Tuning a nanobody against a bacterial BrnT family toxin

The target, a BrnT family toxin: MTGLRGKRWYFFVWDDDNEFHLSEHGVRFWEAEEVFFNPYVITPNKKKHGPNRYRIDGKTNGGRRLRLIFEDLGSSTARIITGWDL

The starting binder, a 119-residue nanobody: QVQLVESGGGLVQPGGSLRLSCAASGSISGVLVVGWYRQAPGEQRESVASMGPDGNTDYADSVKGRFTISRDNAKNTVALQMNSLKPEDTAVYYCHAVLRRGRRNLEYWGQGTQVTVSS

Backbone model:
Amino acid sequence: MTGLRGKRWYFFVWDDDNEFHLSEHGVRFWEAEEVFFNPYVITPNKKKHGPNRYRIDGKTNGGRRLRLIFEDLGSSTARIITGWDL
Amino acid sequence: QVQLVESGGGLVQPGGSLRLSCAASGSISGVLVVGWYRQAPGEQRESVASMGPDGNTDYADSVKGRFTISRDNAKNTVALQMNSLKPEDTAVYYCHAVLRRGRRNLEYWGQGTQVTVSS
């Protein structure tokens, strides 16, 4: 996993577009953020070109399992693009 | 306002142990992560140990099996038990927390405590 070793994401950029995309799958913004604070597995997202887009699989605080696609913006900041239940 | 204050640093011989403590003042509701970072001279700051909202822990590979993070919610403290210390553990250790406040996450750092492992 190139470029992500030791990285953590604590801050998230939200706008109407990405919040809407998550809502289409019944995923609230705070549920998506929770994934980053519980155990997770990250892999590169090979469906789209972009040096900073990744797939993260993890759980919400309530135990809901989600897959998210996010963009790493540096400085512990991520933009979550979309996501769905596993 | 939240303030984080570290204690327990010092000089120790290789193979020794230290226990770092971090006391938080102010409201600490909404904790998303608490933990410890360290920074040695000329190096980037790195995560050492962290604890998430459900008590799940994560450790840097270089400290796994030697360091243990723990939390005392009644006293608003976080501790790092450091065993089998090595010269490469020499660094300033920082207490770290991220708290949710509304729709924003806020990051807090302590002032740091020096740990020196003399060879």

The site on the target combines aromatic side chains (Tyr10, Phe11, Phe29, Phe37), charged ones (Arg5, Arg8, Glu19, Glu33) and loop residues such as Asn38, Pro39 and Asn61. The nanobody meets it with its three binding loops, CDR1 to CDR3, and part of its framework. Numbering runs sequentially along each chain and follows no antibody scheme.

Every structure and outcome here is computed, and none is measured. Each trial makes one mutation in the working design, the best nanobody so far, and is compared with it.

What happens with His96→Arg, at the base of CDR3?

Prediction: it ranks far worse. His96 packs against the target's Tyr10, and with arginine the complex can no longer be modelled reliably. A long, charged side chain may be a poor substitute for a compact ring here.

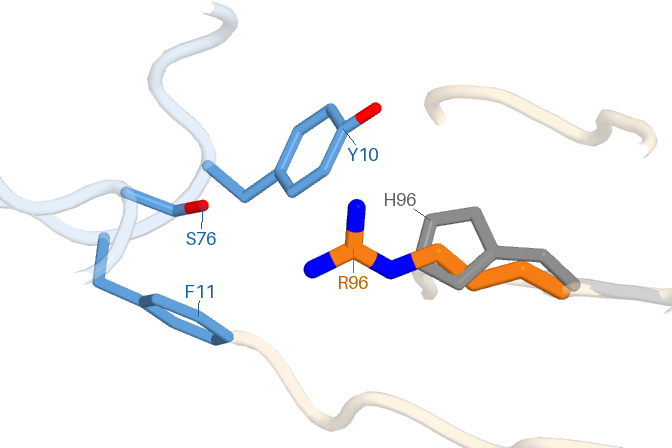
His96→Arg overlaid on the earlier pose, with the old side chain gray, the new one orange and target Tyr10, Phe11 and Ser76 blue. In every panel, a dashed line is a polar contact in that particular model; the text counts only contacts that most of the models share.

How does Arg103→His fare, further along CDR3?

Prediction: the calculation strongly disfavors it. Arg103 forms a salt bridge with the target's Glu19 and lies against its Phe29. The variant yields no trustworthy placement, plausibly because histidine, shorter and mostly neutral, cannot do both jobs.

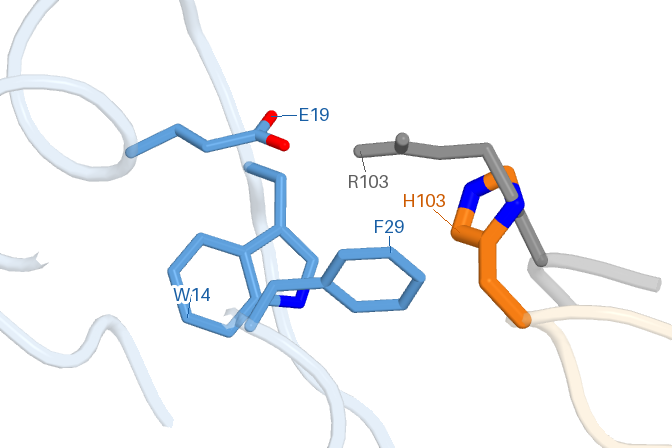
Arg103→His overlaid on the earlier pose, beside target Trp14, Glu19 and Phe29.

What does Asp54→Met do in CDR2?

Prediction: it ranks better. Aspartate only grazes the target's Asn38 and Asn61, whereas methionine packs against Asn61. A flexible, uncharged chain probably settles on this neutral patch more easily than a short acid that prefers water. Met54 joins the working design.

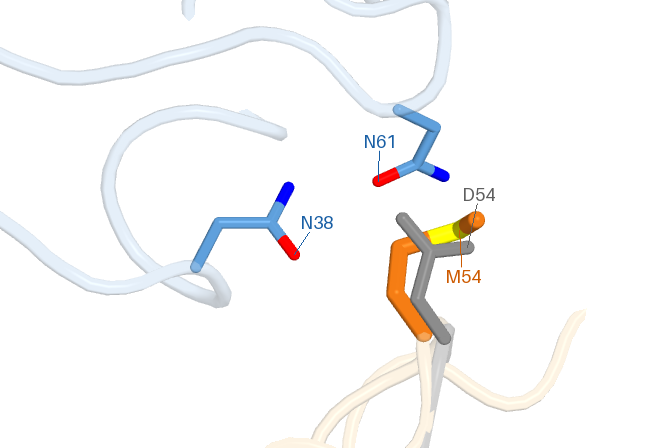
Asp54→Met with target Asn38 and Asn61.

What about Pro53→Ala, next door in CDR2?

Prediction: this one ranks much worse. Pro53 rests on the target's Phe37 and Asn61, and alanine leaves the binding mode uncertain. Proline both supplies packing surface and restrains the backbone, and this design may depend on either.

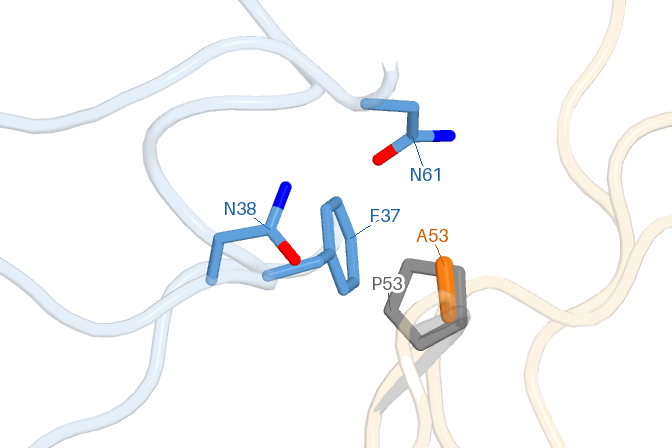
Pro53→Ala overlaid on the earlier pose, near target Phe37, Asn38 and Asn61.

Does Asn56→Ile, also in CDR2, make a difference?

Prediction: the ranking hardly moves. Asn56 hydrogen-bonds to the backbone of the target's Phe37 and packs on its Pro39. Isoleucine keeps only the Pro39 contact, where its greasier surface may offset the lost bond. The working design retains asparagine.

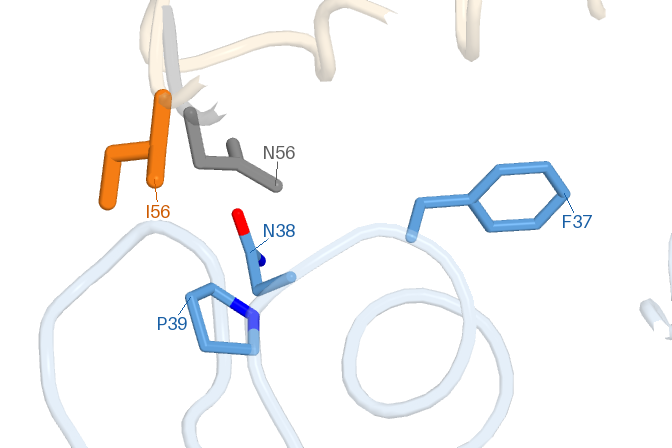
Asn56→Ile with target Phe37, Asn38 and Pro39.

How does a small polar residue do at position 53, with Pro53→Ser?

Prediction: it is heavily disfavored. Proline's packing on the target's Phe37 and Asn61 gives way to a complex with no dependable arrangement. In this design, a hydroxyl apparently does not make up for the missing ring.

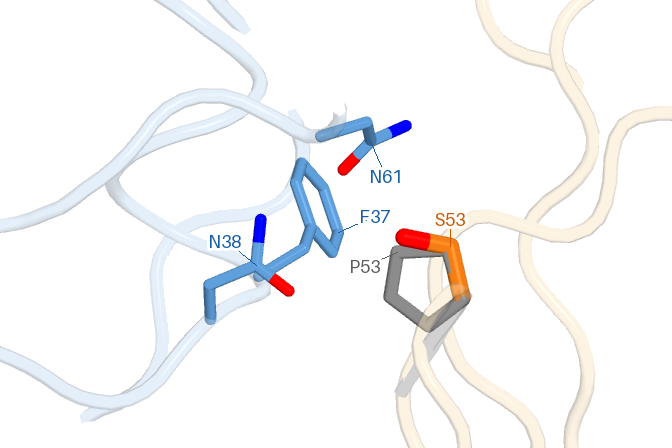
Pro53→Ser overlaid on the earlier pose, near target Phe37, Asn38 and Asn61.

And Pro53→Val?

Prediction: far worse than the working design. Valine is nonpolar and close to proline in size, yet the model cannot place the nanobody with confidence. Similar bulk alone seems insufficient against the target's Phe37 and Asn61.

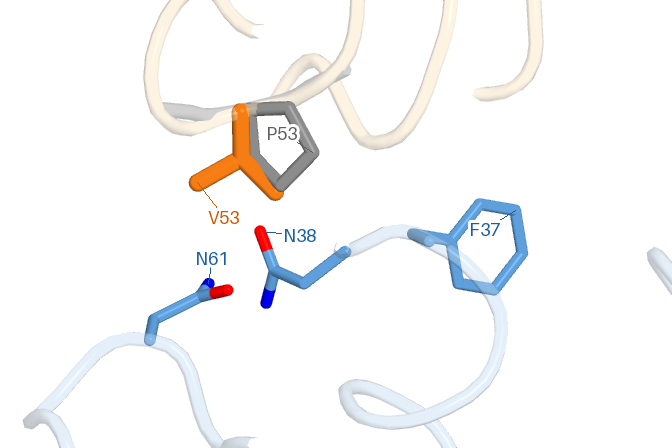
Pro53→Val overlaid on the earlier pose, near target Phe37, Asn38 and Asn61.

What comes of Pro53→Ile, one carbon larger than valine?

Prediction: the calculation disfavors it by a wide margin. Isoleucine offers more hydrophobic surface for the target's Phe37, but again no reliable complex emerges, so its contacts cannot be read.

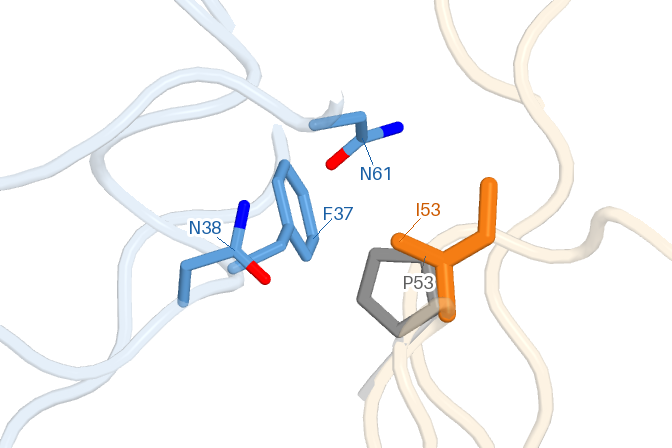
Pro53→Ile overlaid on the earlier pose, near target Phe37, Asn38 and Asn61.

What does Gly52→Thr bring to CDR2?

Prediction: it ranks about level. Glycine only brushes the target's Phe37, and threonine packs against it, while the binder's Asn56 gains a hydrogen bond to target Asn38. However, the binder's Pro53 loses its own contact with Phe37, so gains and losses may cancel. Glycine stays.

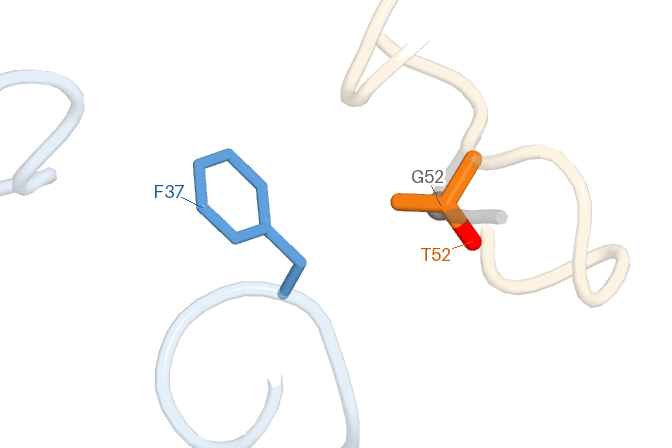
Gly52→Thr with target Phe37.

How does Pro53→Leu compare?

Prediction: it ranks far worse. Leucine loses proline's packing on the target's Phe37 and only skims Asn61, and the binder's Met54 comes off Asn61 too. That spread to a neighbor suggests that proline helps position this stretch of CDR2 in the current design.

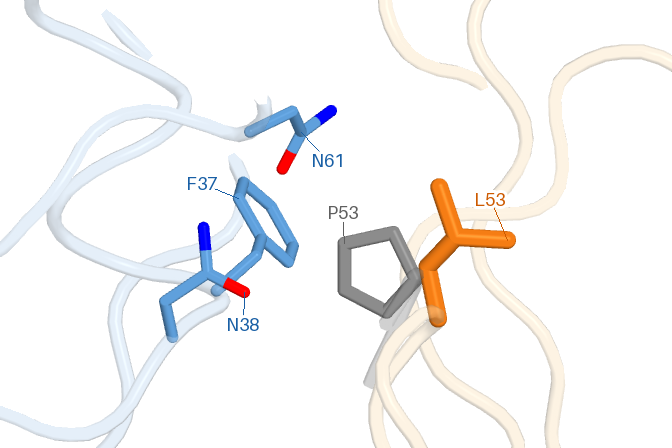
Pro53→Leu with target Phe37, Asn38 and Asn61.

What is the effect of Asn56→Tyr?

Prediction: the calculation favors it. Tyrosine gives up the hydrogen bond to the backbone of target Phe37 and keeps the packing on Pro39. Aromatic rings stack well against proline, which may explain why tyrosine gains where isoleucine only broke even. Tyr56 is carried forward alongside Met54.

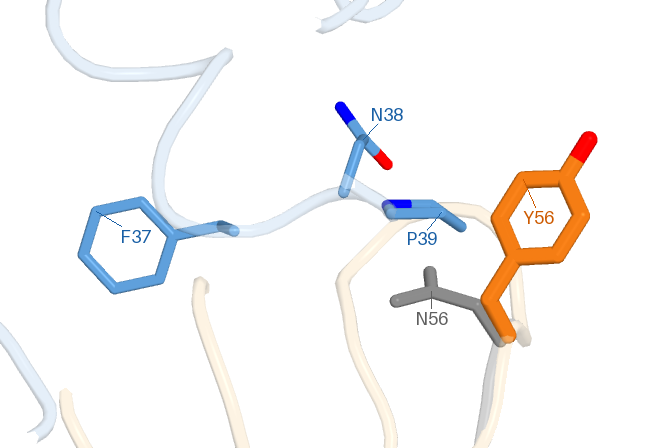
Asn56→Tyr with target Phe37, Asn38 and Pro39.

Back in CDR3, what happens with Val98→Met?

Prediction: it ranks much worse. Valine packs on the target's Tyr10. Methionine touches both Tyr10 and Phe11, and the binder's Arg103 adds a salt bridge to target Asp16, so the contacts do not explain the drop. Perhaps the compact, branched valine supports the loop's shape better.

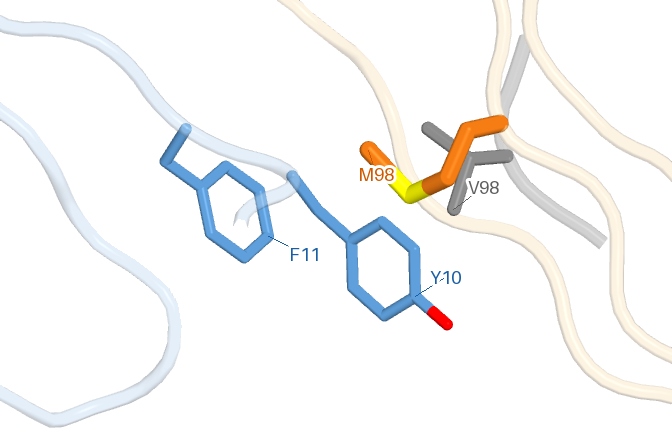
Val98→Met with target Tyr10 and Phe11.

Where does Tyr56→Leu land?

Prediction: below the working design, ranking worse than tyrosine. Both side chains pack on the target's Pro39. Together with the isoleucine result, this suggests that tyrosine's flat ring or its hydroxyl offers something an aliphatic chain lacks.

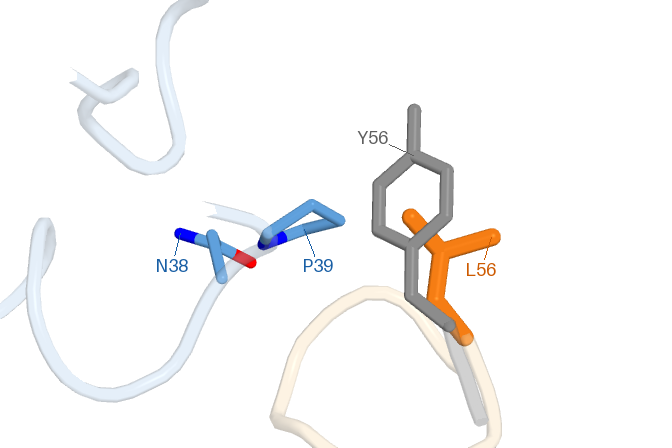
Tyr56→Leu with target Asn38 and Pro39.

Does Ser50→Thr, at the start of CDR2, matter?

Prediction: the calculation is largely indifferent. Serine hydrogen-bonds to the target's Arg8, while threonine makes only glancing contact. That bond seems to count for little, perhaps because the binder's Asp58 also engages Arg8. Serine remains.

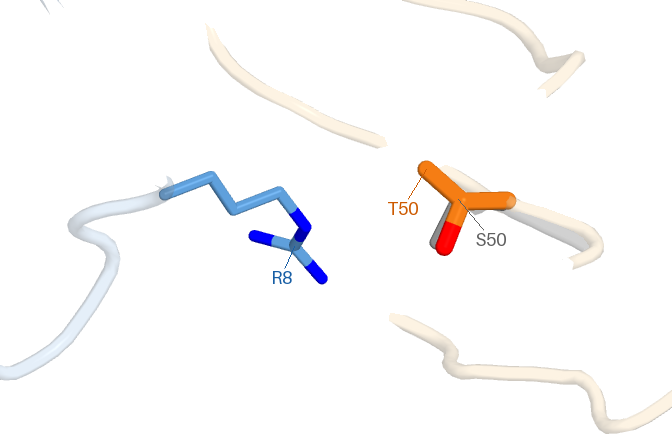
Ser50→Thr with target Arg8.

What does Pro53→Ser do now that the working design carries Tyr56?

Prediction: it ranks about the same. Proline packs on the target's Phe37, and serine merely brushes Asn61. The same mutation was strongly disfavored earlier, and the two backgrounds differ only at position 56. Tyr56 may anchor CDR2 well enough to make proline less necessary, so a verdict on one residue can depend on its neighbors. Pro53 is kept.

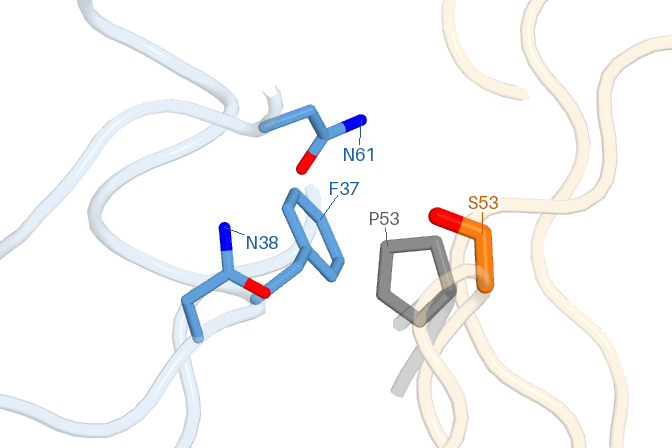
Pro53→Ser with target Phe37, Asn38 and Asn61.

How does Gly52→Phe fare?

Prediction: it is favored. Where glycine scarcely reaches the target's Phe37, phenylalanine packs against both Phe37 and Arg8, although the binder's Val33 and Pro53 lose their Phe37 contacts. The ring probably fills space between an aromatic side chain and an arginine, both good partners for it, a span that threonine did not cover. Phe52 enters the working design.

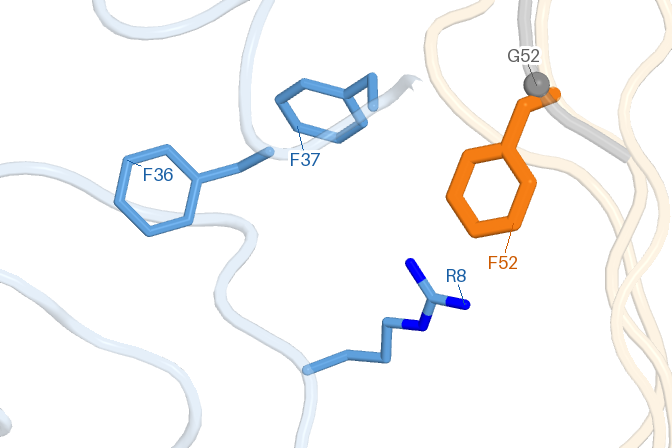
Gly52→Phe with target Arg8, Phe36 and Phe37.

What about Val31→Ile in CDR1?

Prediction: essentially no change. Neither side chain makes lasting contact with the target, so the extra carbon presumably has nothing there to act on. Valine stays.

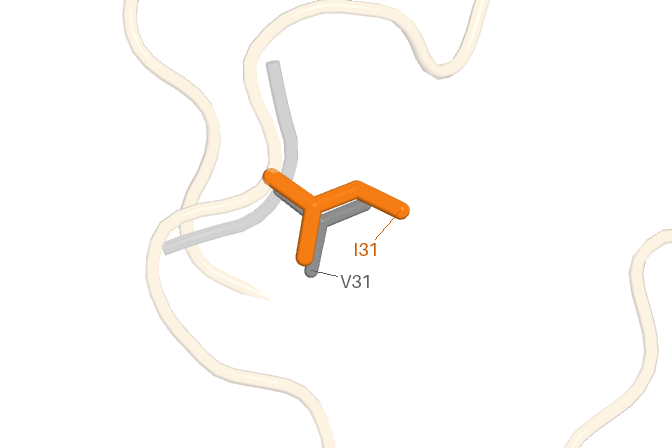
Val31→Ile, with no target residue near enough to show.

What follows from Asn105→Leu in CDR3?

Prediction: the calculation disfavors it. Asn105 hydrogen-bonds to the target's Glu33 and to the backbone of Tyr10, and packs on Phe11. Leucine packs on Phe11 and Phe12, and the binder's Val33 regains target Phe37, but both hydrogen bonds disappear. The added packing probably cannot repay leaving those polar groups without their partner.

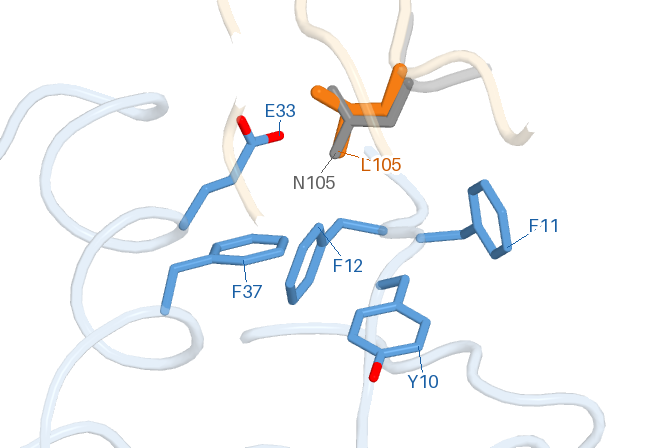
Asn105→Leu with target Tyr10, Phe11, Phe12, Glu33 and Phe37.

And Leu106→Val, one position along?

Prediction: the two rank about equally. Leucine has no persistent contact with the target, and valine only grazes its Phe11, apparently too lightly to matter. Leucine is retained.

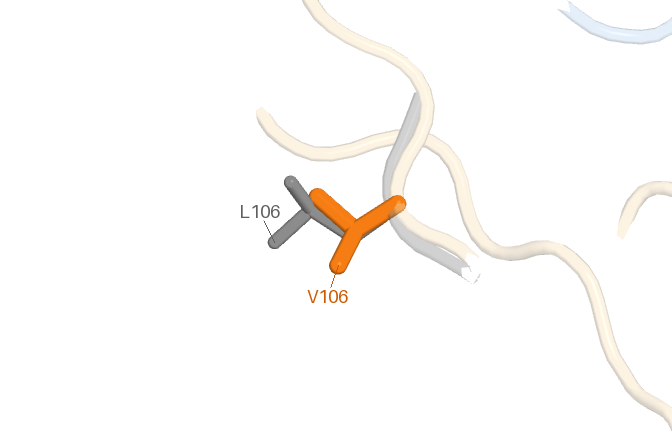
Leu106→Val, with no target residue near enough to show.

The best design overall is Gly52→Phe + Asp54→Met + Asn56→Tyr, with all three mutations in CDR2. It ranks far better than the starting nanobody, and its interface is predicted with confidence.

Its sequence: QVQLVESGGGLVQPGGSLRLSCAASGSISGVLVVGWYRQAPGEQRESVASMFPMGYTDYADSVKGRFTISRDNAKNTVALQMNSLKPEDTAVYYCHAVLRRGRRNLEYWGQGTQVTVSS

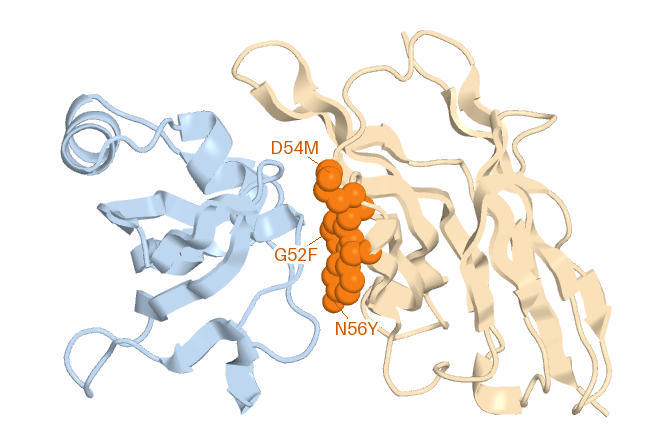
The whole final complex, with the target pale blue, the binder pale orange and the side chains that differ from the start as orange spheres.

So what does this target want from a binder? In CDR2, the predictions favor large, uncharged side chains. Phe52 covers the target's Arg8 and Phe37, Met54 lies against its Asn61, and Tyr56 packs on its Pro39 and, in the final model, hydrogen-bonds to Arg8. Aromatic rings do best among the residues tried at 52 and 56. Proline is the safest choice at 53: every replacement ranks far worse alongside Asn56, though serine is tolerated alongside Tyr56.

In CDR3, the predictions favor keeping the existing chemistry: compact His96 and Val98 against the target's Tyr10, the long, positive Arg103 at its Glu19 and Phe29, and the polar Asn105 bonding to Glu33 and the Tyr10 backbone. Further modelled contacts go untested. These are the salt bridges from binder Asp58, Asp61 and Arg100 to target Arg8, Arg5 and Glu33, respectively, and the contacts of binder Leu32 with Phe37, Val33 and Tyr37 with Tyr10, and Glu107 with Phe11.

The calculation argues against longer side chains like those tried at 96 and 98, against giving up the arginine at 103, and against trading the hydrogen bonds at 105 for hydrophobic bulk. Conservative swaps at 31, 50 and 106 make little predicted difference.